Q: The target is the bacterial small ribosomal subunit protein uS8: MNFMDSISNMIIMLKNASLAGKESISFPSSKIKNAIAECLKKEGYVGQVSKKVKKGFPVLEIELVYTDKTPKITEVERISKQSRRVYFKMKDIHSIRNGSGLLVLSTPKGILSGKEARKEQVGGEALFKLW

The starting antibody Fv, numbered sequentially along each chain, is: VH: QVQLQESGPGLVKPSETLSLTCTVSGYSISSGGRWNWIRQPFGKGLEWMGYISYDGSTNFNPSLKNRVTISRDTSKNQFSLKLSSVTAADTAVYYCARPRSTSDDNYWGQGTTVTVSS VL: DIQMTQSPSSLSASVGDRVTITCRASQDIDNDLNWYQQKPGKAPKLLIYYASYLASGVPSRFSGSGSGTDYTFTISSLQPEDIATYFCQQGYRFQVTFGGGTKLEIK

Predicted complex (target, then binder):
């Protein structure tokens, strides 16, 4: 049995649900998933983010974003993995931002987009990017 | 807390345009969601007519697409149905709804009966 | 277009009976399916969403199962207040389609 890390699972679920035209998606809540979802909401890649309880378990529900039936999230790429962590300095974040969609990092100031990390003058662990 | 309420004339003459408005409270229709019109002829099943999405895009039932227009007024948090060239077959209860399948935040208006009669 | 075939169109059962209603989609709908209860003169009430999740406040005797094209709704022990018409509804890929309905009566 292959075990996928929880961040990889989250971003693959977001991609698959977006391509399927779903209005929202939910999965088990956690501190890091909630922080990632709020970062994506701030950057306009997801809509409302809600914490709910289903069958006694906390879940995170995320509304998906479309423009004229075209999903905002079409591809995802996990950058840092448990087997190999990837860290960017602030200067490296700028170059990635210019070339593609949204980069999400874990930083000393929390989960931030590449743009936010540069504004806050921090580097961090590059979690994933999506477009 | 989210509530939908249909309004409009209950009687429409044949060949005229049926016009209904749904007022939404507790949620901004421009923030999210797909805002649907669904009808039910007396003693029959539910028929999806179409929706307007939070981004203003629309999708209609192909069997009705030549007669259906759905529009919105985001300043009043309302969305509206127009059904042209009505006949007695269009007599039904009309619902506005957000019939989500991915969440139990699923909302229906109480329904309004529209009778098409001379 | 996705077609939903609901069966049976009507059924009659006794209090305490197990009741099963099915919906078949014309293509895979990825669990994007609701079950509703509708009483005369009322709007549909959501019972089950996303094929198998019980809506808030709905009694546990109601359940849903299935995947792909084949979906099942079950009342484990029929109660007198369950007299109603039941509908499935799919919402896959920007479409909404309803099953034809099942009128449930108590013997």

None of these binders has been made or tested, so all structures and outcomes are predictions.

In heavy-chain Pro99Leu/light-chain Tyr92Trp, the proline has no stable contact and the tyrosine grazes target Ala20. Does this make a weaker binder?

A: It is predicted to be stronger, in fact, and becomes the parent sequence. Trp92 rests against target Ala20 and Lys22, while Leu99 makes no stable contact. The larger ring probably improves packing, though neither substitution is isolated.

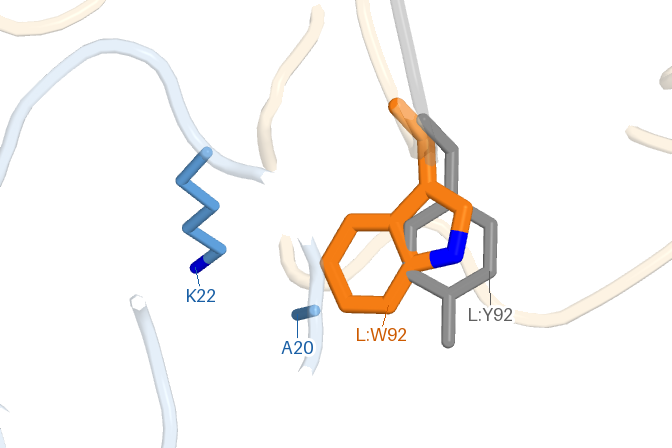
Light-chain Tyr92Trp is shown with the old side chain gray, the new one orange, and target Ala20 and Lys22 blue. Dashes in these pictures mark polar contacts in a single prediction; the description keeps to bonds found in a majority of the models.

Q: Take heavy-chain Gly33Tyr with light-chain Asp30Arg/Phe94Leu. The glycine backbone hydrogen-bonds to target Glu63, the aspartate pairs with target Lys22, and the phenylalanine covers target Gly21, Tyr66 and Lys69. Does this favor binding or disfavor it?

A: The prediction strongly disfavors it. The antibody docks differently, with its Tyr33 backbone bonding to target Glu23, its Arg30 meeting target Asn16 and its Leu94 disengaged. Disturbing several anchors together may explain that.

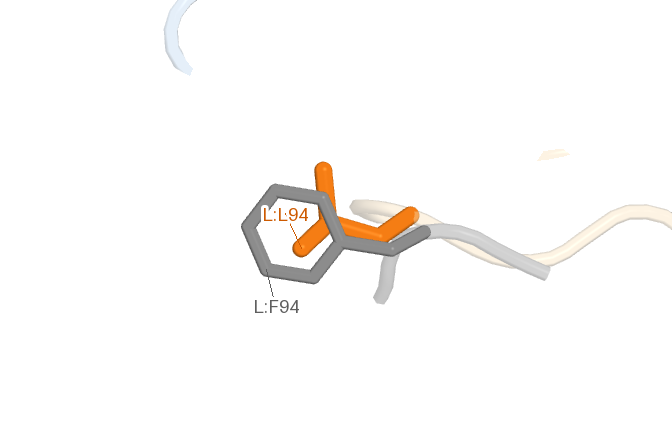
Light-chain Phe94Leu is shown with the old binder laid onto the new pose and no target residue close enough to draw.

Q: In heavy-chain Asp55Gly/light-chain Tyr49Val, the aspartate grazes target Tyr66, and the tyrosine target Val53 and Lys54. Does this variant retain, exceed or fall short of the parent's binding?

A: It is predicted to fall far short. Neither new residue holds a contact, and light-chain Tyr53 leaves target Lys54 and Lys55. Perhaps light-chain Tyr49 helps support that packing.

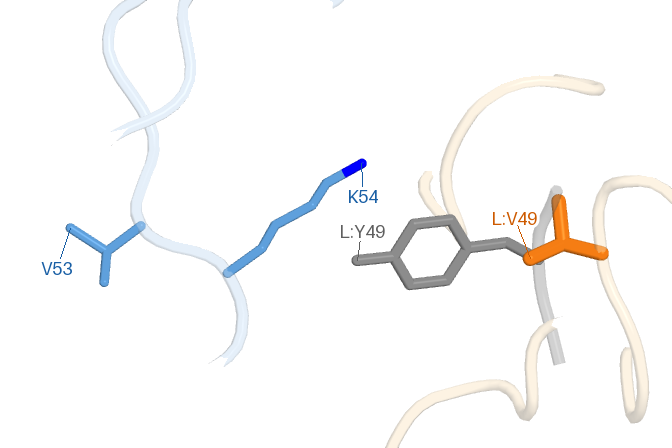
Light-chain Tyr49Val is shown with target Val53 and Lys54.

Q: In heavy-chain Arg34Ile/light-chain Tyr49Pro, that same tyrosine goes, along with an arginine that hydrogen-bonds to target Gly21 and Glu23. Would this improve, impair or maintain binding?

A: It likely impairs it severely, and no reliable binding arrangement is predicted. Isoleucine cannot form side-chain hydrogen bonds, and proline may distort the framework strand. Either could be responsible.

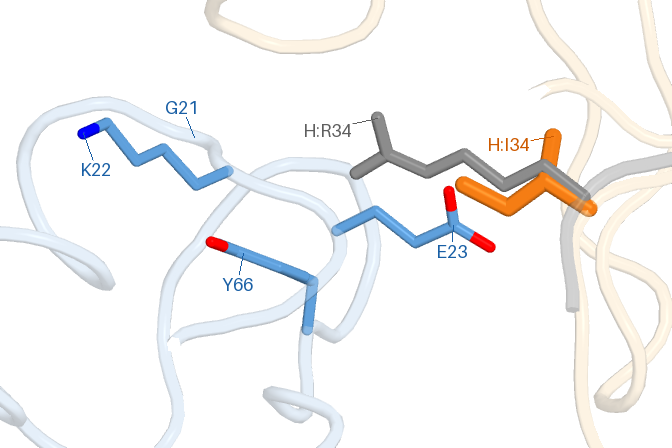
Heavy-chain Arg34Ile is laid onto the earlier pose beside target Gly21, Lys22, Glu23 and Tyr66.

Q: In heavy-chain Ser103Leu/light-chain Arg93Gln, the serine touches target Lys52 and hydrogen-bonds to target Glu61, while the arginine bonds to the backbone of target Leu19 and Ala20. Is this predicted to be the better binder?

A: No, it is predicted to be much worse. Gln93 keeps both bonds, but Leu103 merely lies against target Glu61, and heavy-chain Thr102 loses its bond to target Ser24. Replacing a hydroxyl with hydrocarbon beside a carboxylate is a plausible cost.

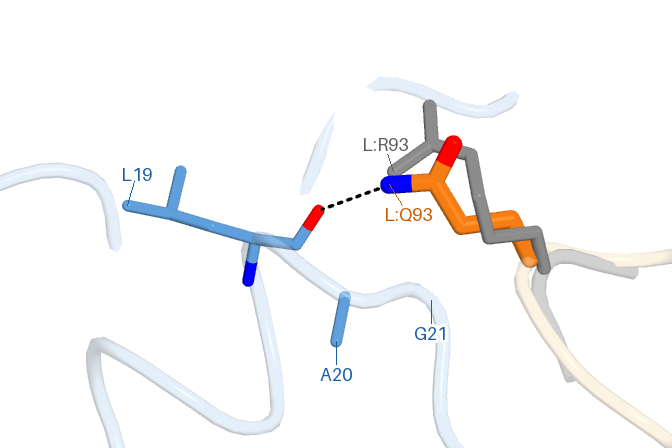
Light-chain Arg93Gln is shown with target Leu19, Ala20 and Gly21.

Q: Heavy-chain Gly32Ile/Tyr54Lys comes with light-chain Arg93Ser, replacing that same arginine. The glycine grazes target Glu63, and the tyrosine skims target Gly47 and Glu63 through Val65. Is this neutral for binding?

A: No, it is computed to be very detrimental. Ile32 meets target Gln48 and Glu63, and Ser93 keeps only the bond to target Ala20. Lys54 gains a salt bridge to target Glu63 while heavy-chain Arg100 loses its own, suggesting that they compete.

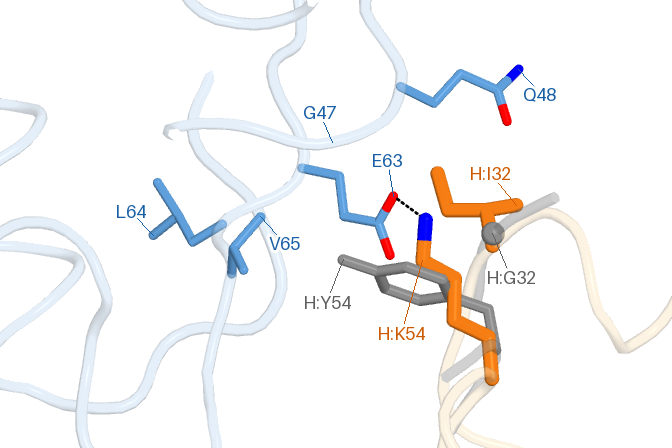
Heavy-chain Gly32Ile/Tyr54Lys is shown with target Gly47, Gln48, Glu63, Leu64 and Val65.

Q: Heavy-chain Arg34Lys/Asn59Tyr/Ser103Gln replaces hydrogen-bond partners of target Gly21 and Glu23, Lys69, and Glu61, respectively. Does it weaken binding?

A: Yes, predicted binding is far weaker, with no dependable pose. These bonds may need precise side-chain lengths, but there are no contacts to show which change matters.

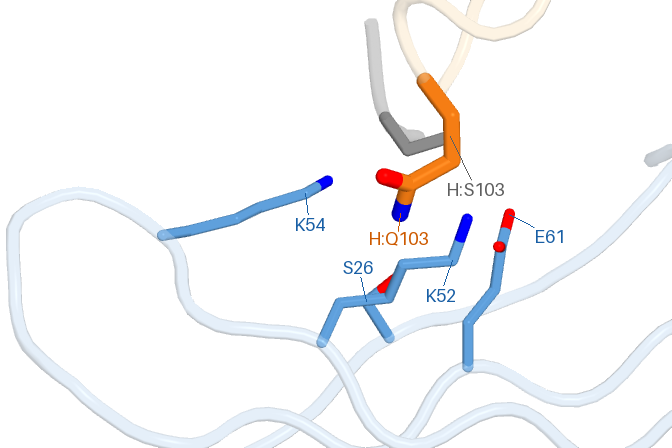
Heavy-chain Ser103Gln is shown with target Ser26, Lys52, Lys54 and Glu61.

Q: In heavy-chain Arg100Ser/Thr102Phe, the arginine forms salt bridges with target Glu23, Glu61 and Glu63, and the threonine hydrogen-bonds to target Ser24, Glu61 and Lys54. Does this favor binding or disfavor it?

A: The prediction heavily disfavors it, and no convincing complex emerges. Losing the positive charge amid the glutamates, while swapping a small hydroxyl-bearing residue for a bulky ring, probably dismantles this polar network.

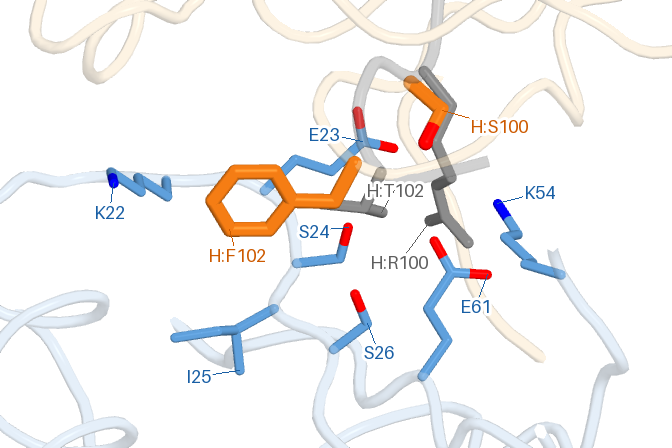
Heavy-chain Arg100Ser/Thr102Phe is shown with target residues including Glu23, Ser24, Lys54 and Glu61.

Q: In heavy-chain Tyr54Phe/light-chain Tyr53Arg, the first tyrosine skims target Gly47 and Glu63 through Val65, and the second lies against target Lys54 and Lys55. Does binding match, exceed or fall short of the parent's?

A: It is expected to fall far short. Phe54 still grazes target Leu64 and Val65, but Arg53 has no stable contact. A positive charge probably suits those lysines less than an aromatic ring, though the lost heavy-chain hydroxyl may also count.

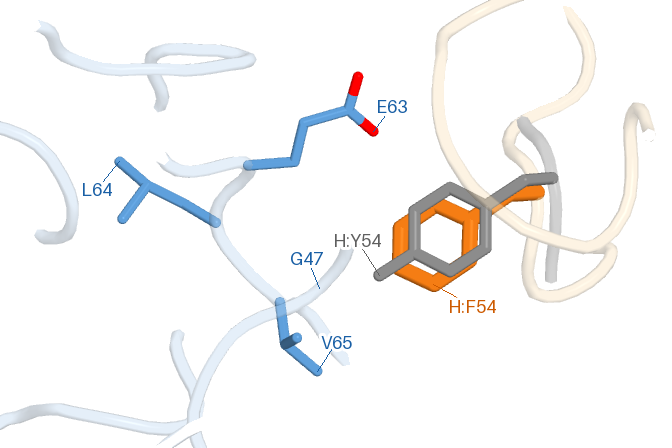
Heavy-chain Tyr54Phe is shown with target Gly47, Glu63, Leu64 and Val65.

Q: Heavy-chain Gly32Asp replaces the glycine that grazes target Glu63. Would it improve, impair or maintain binding?

A: It is predicted to improve it, and joins the parent sequence. Asp32 sits against target Gln48 and Glu63, and heavy-chain Arg100 gains a hydrogen bond to target Ser24. These gains may outweigh repulsion from that glutamate, though the contacts do not explain why an acid suits this spot.

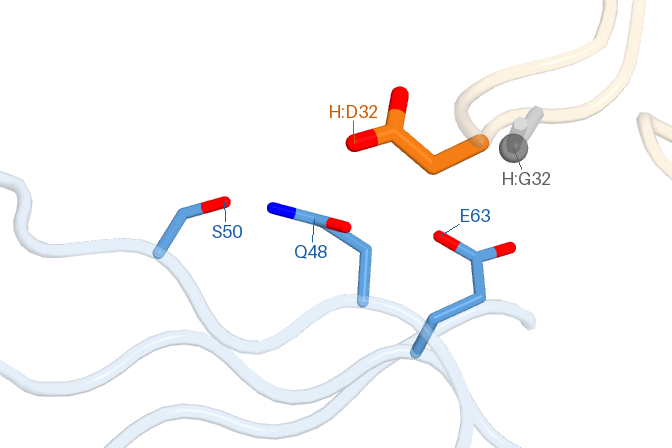
Heavy-chain Gly32Asp is shown with target Gln48, Ser50 and Glu63.

Q: In light-chain Asp30Glu/Asp32Thr, the first aspartate forms a salt bridge with target Lys22 and the second grazes it. Is this predicted to be the better binder?

A: No, it is predicted to be far worse. The antibody shifts, pairing its Glu30 with target Lys41 and setting its Thr32 against target Gln48. The short acids may help hold it in register.

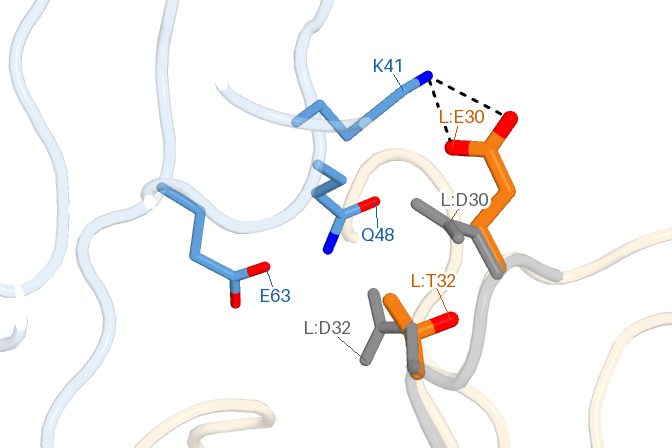
Light-chain Asp30Glu/Asp32Thr is shown with target Lys41, Gln48 and Glu63, the old binder laid onto the new pose.

Q: Take heavy-chain Ser31Lys with light-chain Ala51Asn/Gly91Ser. The old serine grazes target Gln48, while the alanine and glycine lack stable contacts. Is this neutral?

A: No, it is modelled as beneficial, and all three enter the parent sequence. Lys31 lies against target Gln48, Ser91 brushes target Gly21, and Asn51 makes no stable contact. The salt bridge to target Lys22 passes from light-chain Asp30 to Asp32. Added packing may help, but no single substitution can be credited.

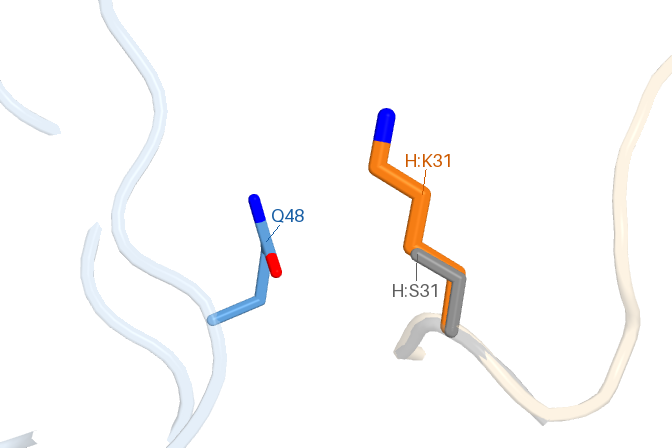
Heavy-chain Ser31Lys is shown with target Gln48.

Q: In heavy-chain Leu99Ile/light-chain Tyr50Lys, the leucine grazes target Glu23 and the tyrosine target Lys22. Is this a weaker binder?

A: Yes, it is predicted to be much weaker. Ile99 keeps its slight contact and Lys50 brushes target Ser26. However, heavy-chain Ser103 loses its bond to target Glu61, and light-chain Asp32 its bridge to target Lys22. Isoleucine's branching may disturb the loop, or the new charge may sit poorly near the target's lysines.

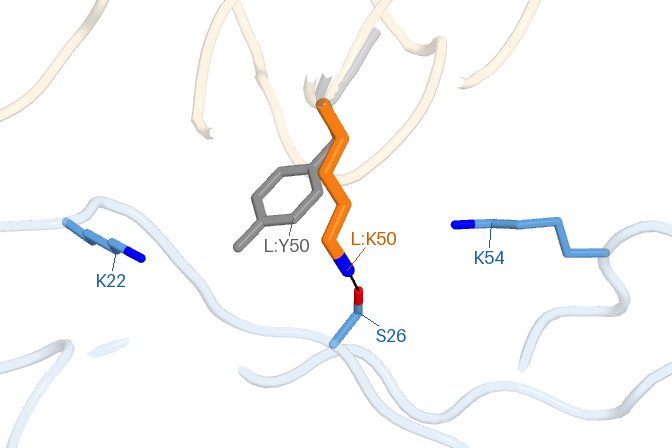
Light-chain Tyr50Lys is shown with target Lys22, Ser26 and Lys54.

Q: In heavy-chain Gly33Thr/Leu99Gly/Ser103Val, the old residues respectively bond to target Glu63, graze target Glu23 and bond to target Glu61. Is binding favored or disfavored?

A: It is strongly disfavored in the prediction. The pose shifts and all three new residues make only glancing contacts. Losing both hydrogen bonds probably contributes.

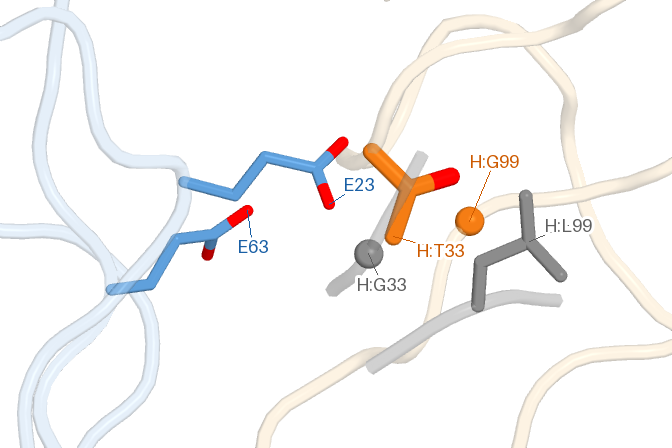
Heavy-chain Gly33Thr/Leu99Gly is shown with target Glu23 and Glu63.

Q: Heavy-chain Ser103Arg/light-chain Tyr53Phe replaces the serine bonded to target Glu61 and the tyrosine against target Lys54 and Lys55. Does it retain, exceed or fall short of the parent's binding?

A: It is computed to fall far short, with no trustworthy pose. Phenylalanine keeps the ring, so crowding and repulsion from arginine near target Lys52 seem the likelier cause, though neither substitution is isolated.

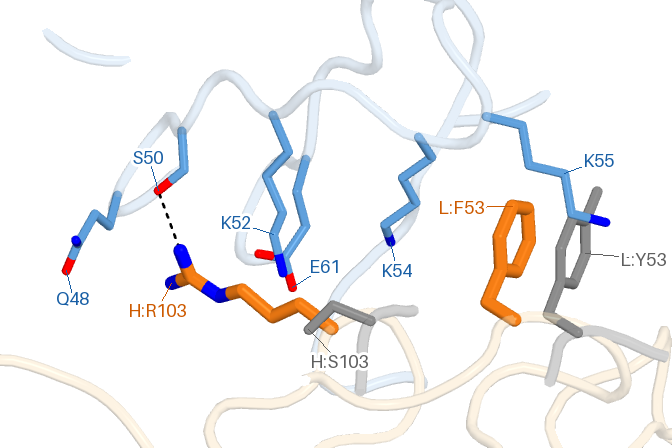
Heavy-chain Ser103Arg/light-chain Tyr53Phe is shown with target residues including Lys52, Lys54, Lys55 and Glu61.

Q: Light-chain Tyr49Gly removes a framework ring that now rests on target Lys54. Would that improve, impair or maintain binding?

A: It is expected to impair it. Gly49 makes no stable contact, suggesting that packing along the lysine's hydrocarbon stem is useful.

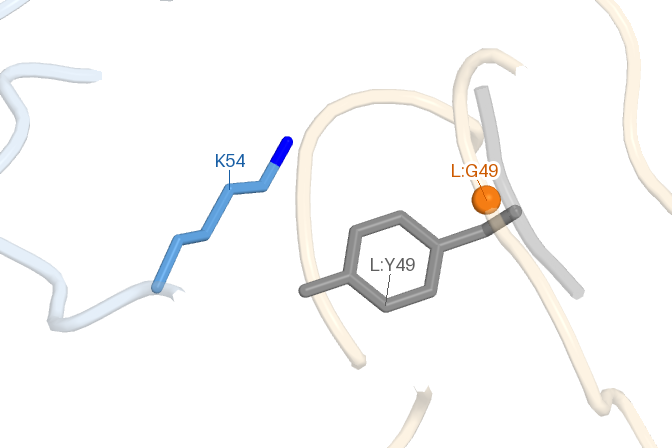
Light-chain Tyr49Gly is shown with target Lys54.

Q: Light-chain Tyr50Ser replaces the tyrosine that grazes target Lys22. Is this predicted to be the better binder?

A: No, it is predicted to be comparable, and the parent sequence stays. Ser50 just brushes target Lys54, so this ring appears dispensable.

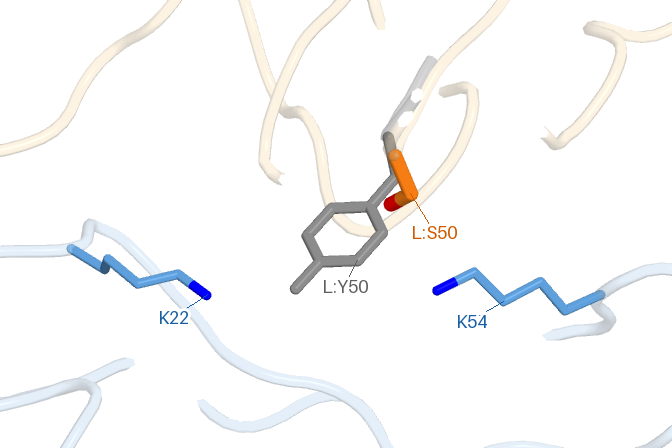
Light-chain Tyr50Ser is shown with target Lys22 and Lys54.

Q: Which design comes out best?

A: It carries heavy-chain Ser31Lys/Gly32Asp/Pro99Leu and light-chain Ala51Asn/Gly91Ser/Tyr92Trp. It has a confidently modelled interface and is predicted to bind far better than the start: VH: QVQLQESGPGLVKPSETLSLTCTVSGYSISKDGRWNWIRQPFGKGLEWMGYISYDGSTNFNPSLKNRVTISRDTSKNQFSLKLSSVTAADTAVYYCARLRSTSDDNYWGQGTTVTVSS VL: DIQMTQSPSSLSASVGDRVTITCRASQDIDNDLNWYQQKPGKAPKLLIYYNSYLASGVPSRFSGSGSGTDYTFTISSLQPEDIATYFCQQSWRFQVTFGGGTKLEIK

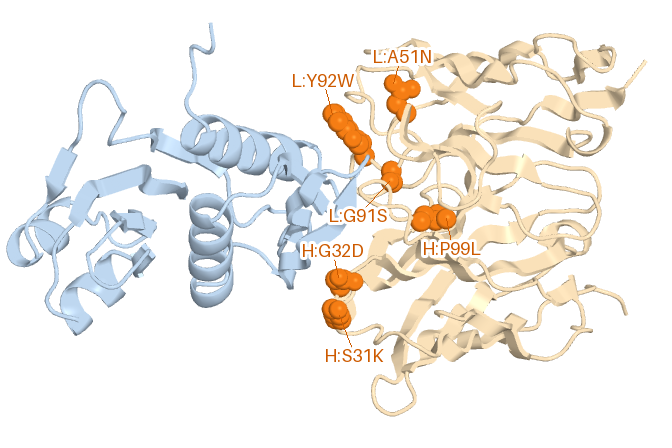
The whole final complex shows the target in pale blue, the binder in pale orange and the changed side chains as orange spheres.

Q: What does this target want from a binder?

A: The predictions favor a polar heavy-chain core: positive Arg100 among target Glu23, Glu61 and Glu63, and the small, hydroxyl-bearing Thr102 and Ser103 by target Glu61. Heavy-chain Gly33 and Arg34 add hydrogen bonds, while Lys31 and Asp32 pack against target Gln48. Only that aspartate shows a gain in isolation.

On the light chain, they favor short acids near target Lys22 and aromatic rings along the target's lysines: Trp92 on target Lys22, Tyr49 and Tyr53 on target Lys54, and Phe94 on target Lys69. Light-chain position 50 tolerates serine.

They argue against removing the light-chain Tyr49 ring, enlarging heavy-chain positions 33, 102 or 103, replacing heavy-chain Arg34 or Arg100, and placing positive charges at light-chain positions 30, 50 or 53. All but the first of these warnings rest on combined substitutions, so the share of each position is uncertain.